Researcher: The target is a LytTr DNA-binding domain-containing protein from Lachnospira, possibly just one domain of it: MTIQDIDLSLVEYVEVRGHYLYFISDNLEHKIRGSLRQNYEVLENKEFLKVNKSTMVNKNHVVDTRKISRYLYLKSGKCIEISRRKLKIID

The starting binder is a nanobody: QVQLQESGGGLVQAGGSLRLSCTTSGLTFGLEEISWFRQAPGEEREFVGAIRWSDGDTDYADSVKGRFTISRDNAKNTFYLQMNSLKTEDTAVYYCAAIVRDPRYPSVGHIYWGQGTQVTVSS

Where is the site?

Modeller: It lies mostly on target strands, including Y71, Y73 and G77 through E81, with I68 and S69 in a loop. Numbering is sequential along each chain, with no antibody scheme. All complexes here are modelled, so structures and binding outcomes alike are predictions, not measurements.

Researcher: What does E32→N + P106→I, in the binder's CDR1 and CDR3, do?

Modeller: It ranks level with the start, which stays in place. Neither design docks convincingly, so there are no contacts to compare.

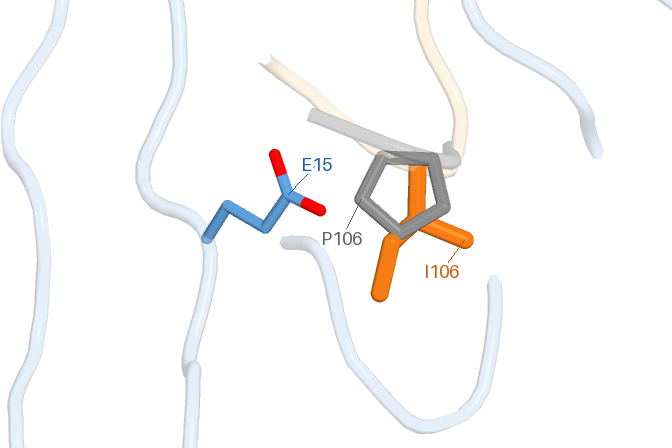
P106→I near target E15, with the old side chain gray, the new one orange and target residues blue. Each close-up shows one of several predicted models, with close polar atoms joined by dashes; the description keeps to bonds found in a majority of the models.

Researcher: And I99→L + R104→Y, both in CDR3?

Modeller: That comes out far ahead in the prediction and becomes the best design so far. The nanobody gains a well-defined placement, with its L99 against target Y71, Y73 and C79, a patch suited to a hydrophobic side chain. Binder Y104 makes no consistent contact. That suggests leucine matters, but this design cannot separate the two replacements.

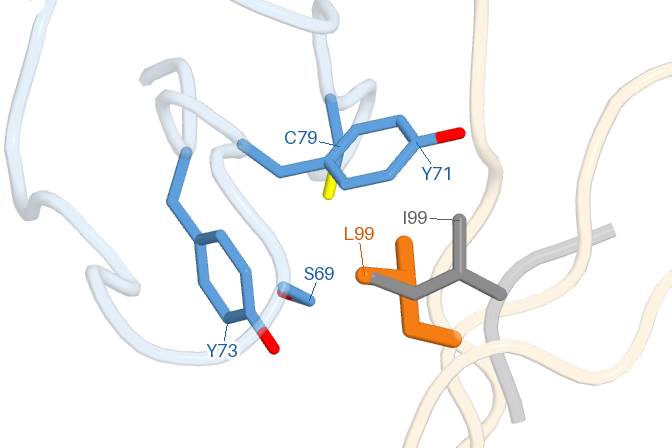
I99→L with target S69, Y71, Y73 and C79.

Researcher: What about G109→I in CDR3?

Modeller: It ranks far lower. The glycine's backbone hydrogen-bonds to the backbone of target C79, whereas isoleucine leaves no reliable placement. A branched side chain may crowd the two backbones apart.

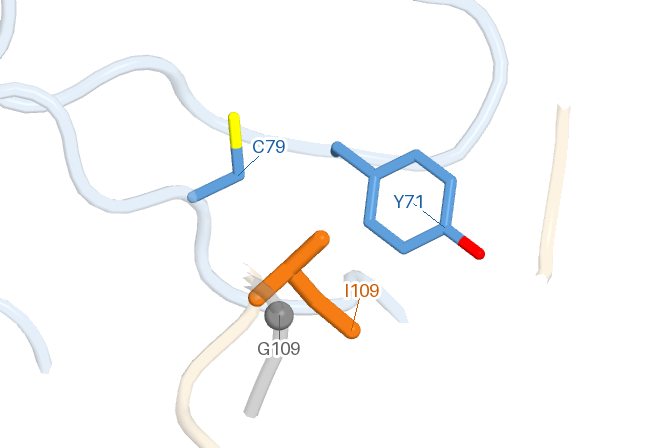
G109→I with target Y71 and C79.

Researcher: And G109→L?

Modeller: Leucine is predicted to be very harmful too. The arrangement that bonds to target C79 again gives way to uncertain docking. Moving the branch farther from the backbone is no remedy, so glycine stays.

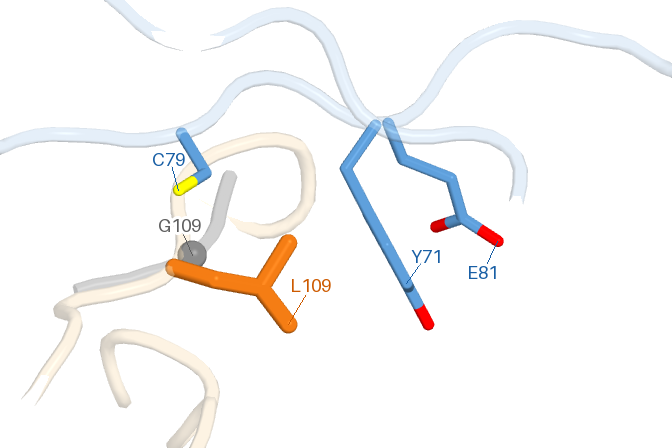
G109→L with target Y71, C79 and E81.

Researcher: How does S107→T fare in the same loop?

Modeller: It is predicted to be harmless, but is not adopted. Serine hydrogen-bonds to target N52, while threonine simply rests against it. Both keep a backbone hydrogen bond with target E81, which may be why little changes.

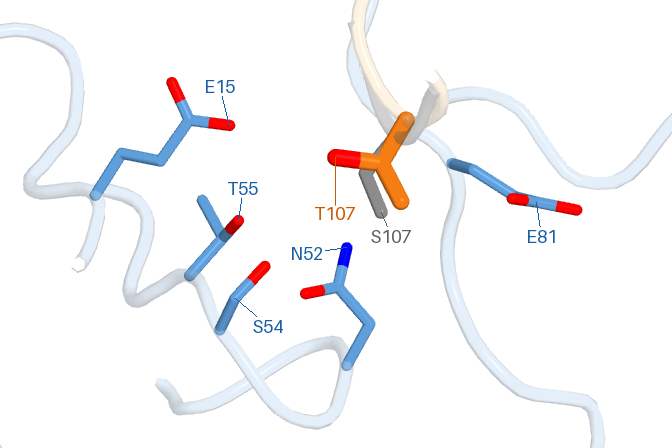
S107→T with target residues including N52 and E81.

Researcher: What happens with G109→S + H110→D in CDR3?

Modeller: The pair falls far behind in the prediction, with no dependable placement. Beforehand, G109 bonds to target C79 and H110 only grazes target G77 and K78. Losing glycine is a plausible cause, given the other replacements there, though the new negative charge could contribute.

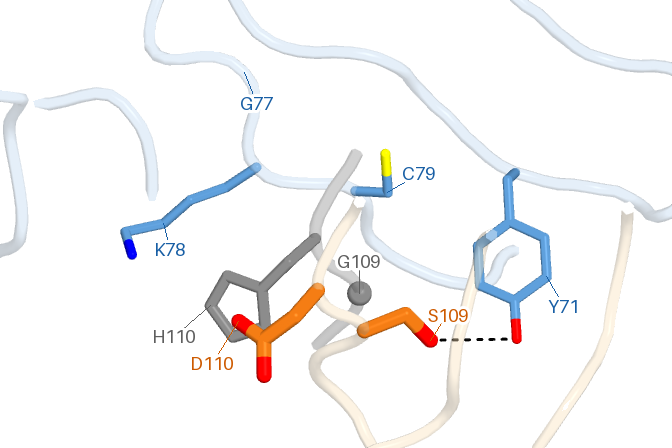
G109→S + H110→D with target Y71, G77, K78 and C79.

Researcher: And E33→Q + P106→R, in CDR1 and CDR3?

Modeller: This design ranks much lower, and its docking is unresolved. Binder E33 otherwise lies against target R66 and S69 and hydrogen-bonds to S69 and Y73, while P106 just brushes target Y71 and E81. Glutamine removes a negative charge beside an arginine, and losing proline frees the backbone. Either could matter.

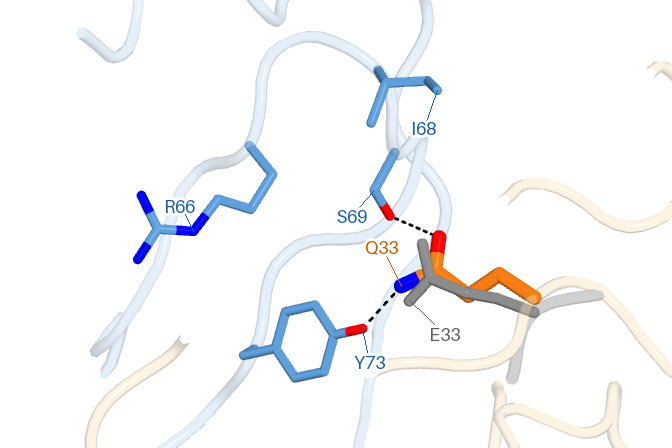
E33→Q with target R66, I68, S69 and Y73.

Researcher: What does S107→H do?

Modeller: Histidine is predicted to be helpful and joins the best design so far. It trades serine's hydrogen bond to target N52 for packing, keeps the backbone bond with target E81, and adds another hydrogen bond to E81. Threonine also leans on N52 without any gain, so the added bond to that acidic residue is the likelier explanation.

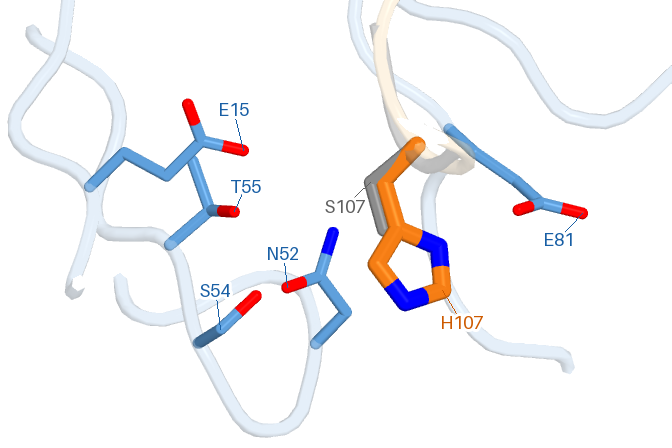
S107→H with target residues including N52, S54 and E81.

Researcher: How about Y105→F in CDR3?

Modeller: The ranking is about unchanged, and tyrosine stays. Either ring lies against target R17, suggesting that the hydroxyl adds little.

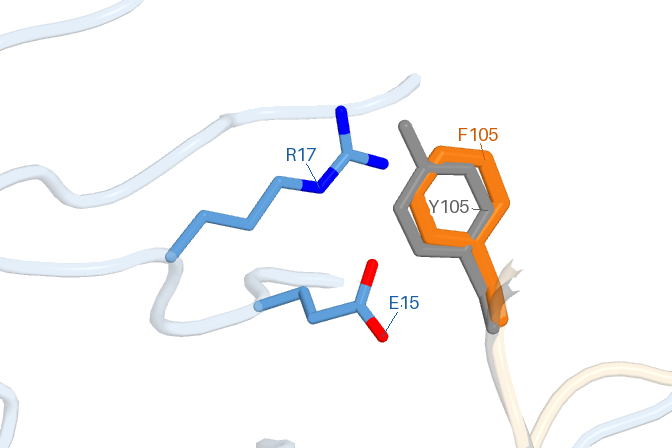
Y105→F with target E15 and R17.

Researcher: And E33→M?

Modeller: It comes out far behind in the prediction. Methionine touches target I68 and S69, but gives up glutamate's contact with R66 and its hydrogen bonds to S69 and Y73. Nonpolar packing seems a poor substitute at this polar spot.

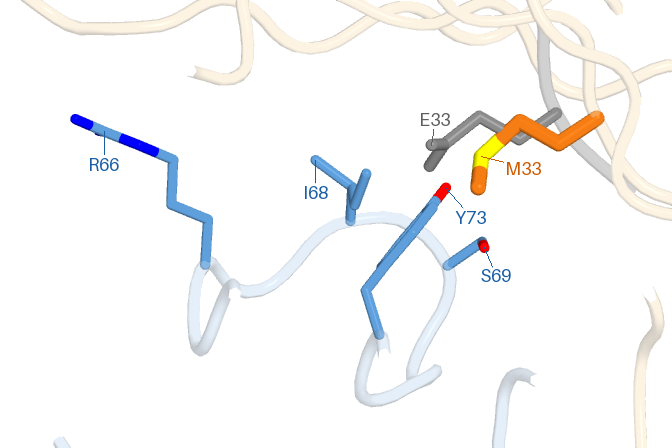
E33→M with target R66, I68, S69 and Y73.

Researcher: What about R52→N in the binder's CDR2?

Modeller: That is predicted to be very harmful. Arginine lies along target I68 and hydrogen-bonds to its backbone, whereas asparagine only skims target R70. Binder E33 also loses its packing against target R66 and S69, so arginine's reach may steady this whole part of the interface.

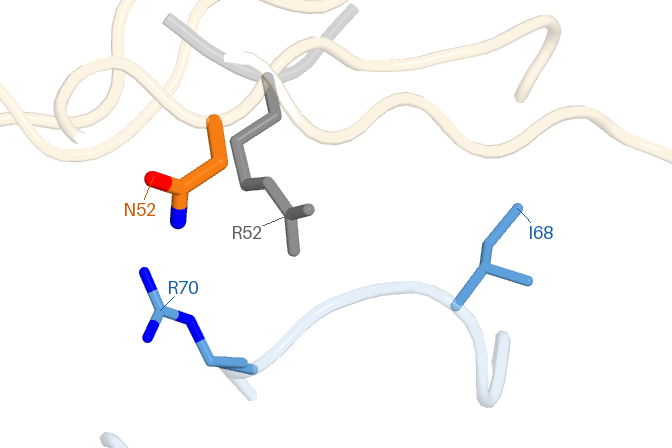
R52→N with target I68 and R70.

Researcher: How does E33→A compare?

Modeller: It ranks far lower and has no trustworthy placement. Alanine's methyl group can neither complement the charge of target R66 nor hydrogen-bond to S69 and Y73, which probably explains the loss.

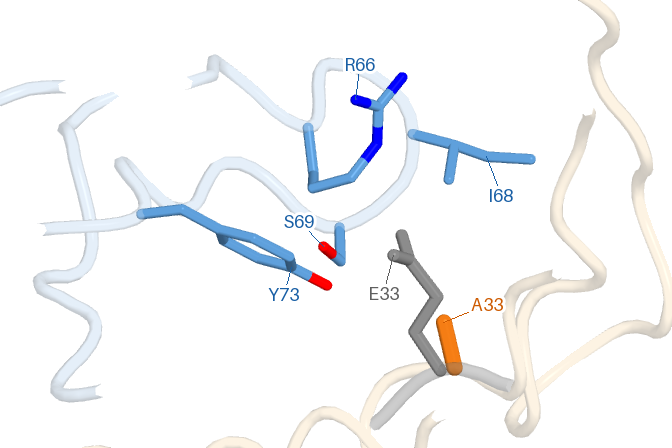
E33→A laid onto the earlier design's pose, with target R66, I68, S69 and Y73.

Researcher: And D57→E in CDR2?

Modeller: This one ranks higher and becomes the best design so far. Both acids sit against target I68. The extra methylene might fit that hydrophobic side chain more comfortably, but the contacts do not explain the gain.

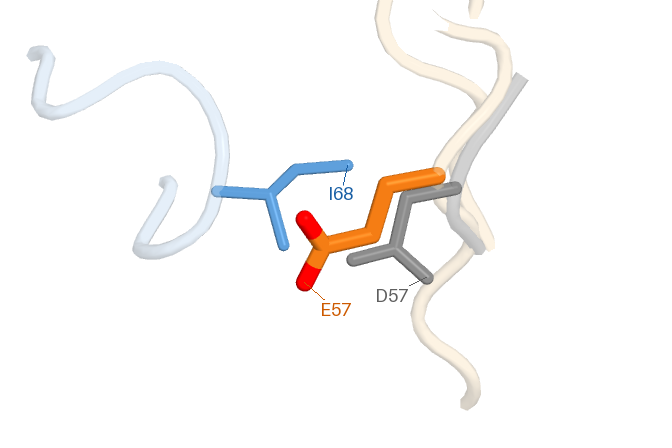
D57→E with target I68.

Researcher: What does E33→Y give?

Modeller: A design that is far behind in the prediction. Tyrosine keeps a hydrogen bond to target S69 but contacts I68 instead of R66. Binder R52 and D59 lose hold of target I68, while framework F37 and F47 now meet it. The bulky ring appears to shift the interface, and an S69 bond alone seems insufficient.

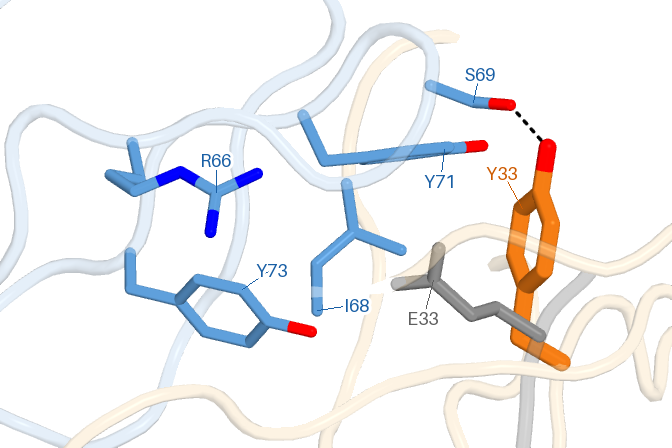
E33→Y with target R66, I68, S69, Y71 and Y73.

Researcher: What about L99→I + Y105→F?

Modeller: Together they rank much lower. Isoleucine keeps target C79 but exchanges Y71 for R66, while binder position 105 still meets target R17. Since Y105→F alone is harmless in an earlier design, the likely cause is position 99, where leucine's shape may fit the Y71 ring better.

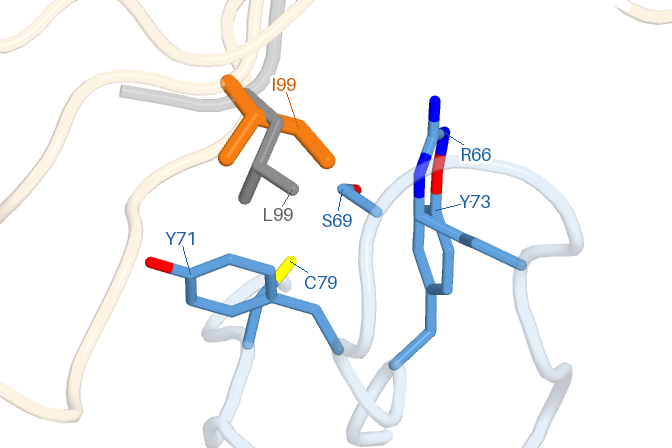
L99→I with target R66, S69, Y71, Y73 and C79.

Researcher: And E33→Q + R101→L, in CDR1 and CDR3?

Modeller: The combination is predicted to be very harmful. Glutamine only brushes target S69 and Y73, losing the R66 contact and S69 hydrogen bond, and binder R52 lets go of target I68. Leucine settles against target Y71, which R101 hardly reaches, and binder V108 gains target I80, but these do not compensate. The other results at position 33 point toward glutamine, although its effect is not isolated.

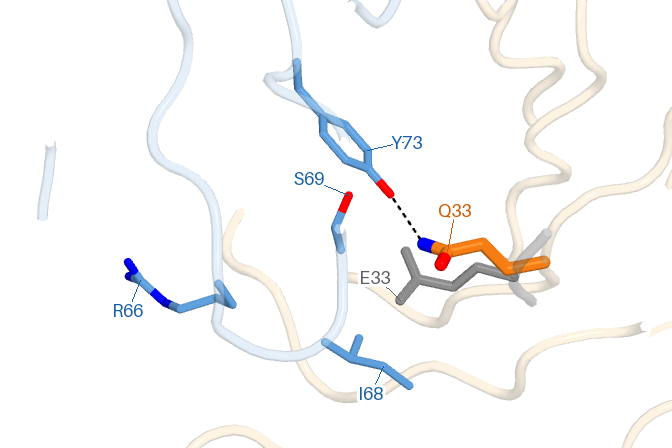
E33→Q with target R66, I68, S69 and Y73.

Researcher: Which design is best overall?

Modeller: The one carrying I99→L + R104→Y + S107→H + D57→E. It ranks far higher than the start and has a confidently predicted interface: QVQLQESGGGLVQAGGSLRLSCTTSGLTFGLEEISWFRQAPGEEREFVGAIRWSDGETDYADSVKGRFTISRDNAKNTFYLQMNSLKTEDTAVYYCAALVRDPYYPHVGHIYWGQGTQVTVSS

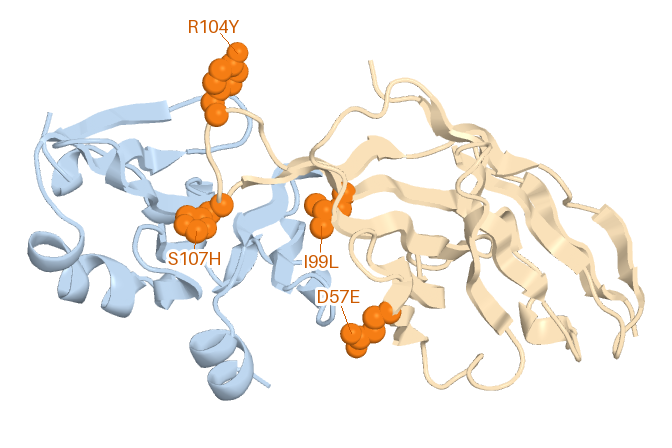
The whole final complex, with the target pale blue, the binder pale orange and side chains that differ from the start as orange spheres.

Researcher: What does this target want from a binder?

Modeller: The predictions favor a CDR3 that pairs backbone to backbone with a target strand, through binder H107, G109 and I111 to target E81, C79 and G77 respectively. They prefer glycine at 109, histidine's added hydrogen bonding at 107, and leucine at 99 against target Y71 and C79. Either tyrosine or phenylalanine serves at 105, beside target R17.

Around the target's loop, they favor binder glutamate at 33 for R66 and S69, with a long arginine at 52 and glutamate at 57 for I68. Framework F37 and F47 also meet target Y73 and R66, though no replacement tests them.

The predictions argue against bulk at 109, isoleucine at 99, shortening R52 to asparagine, and uncharged residues at 33, even those that bring new packing contacts.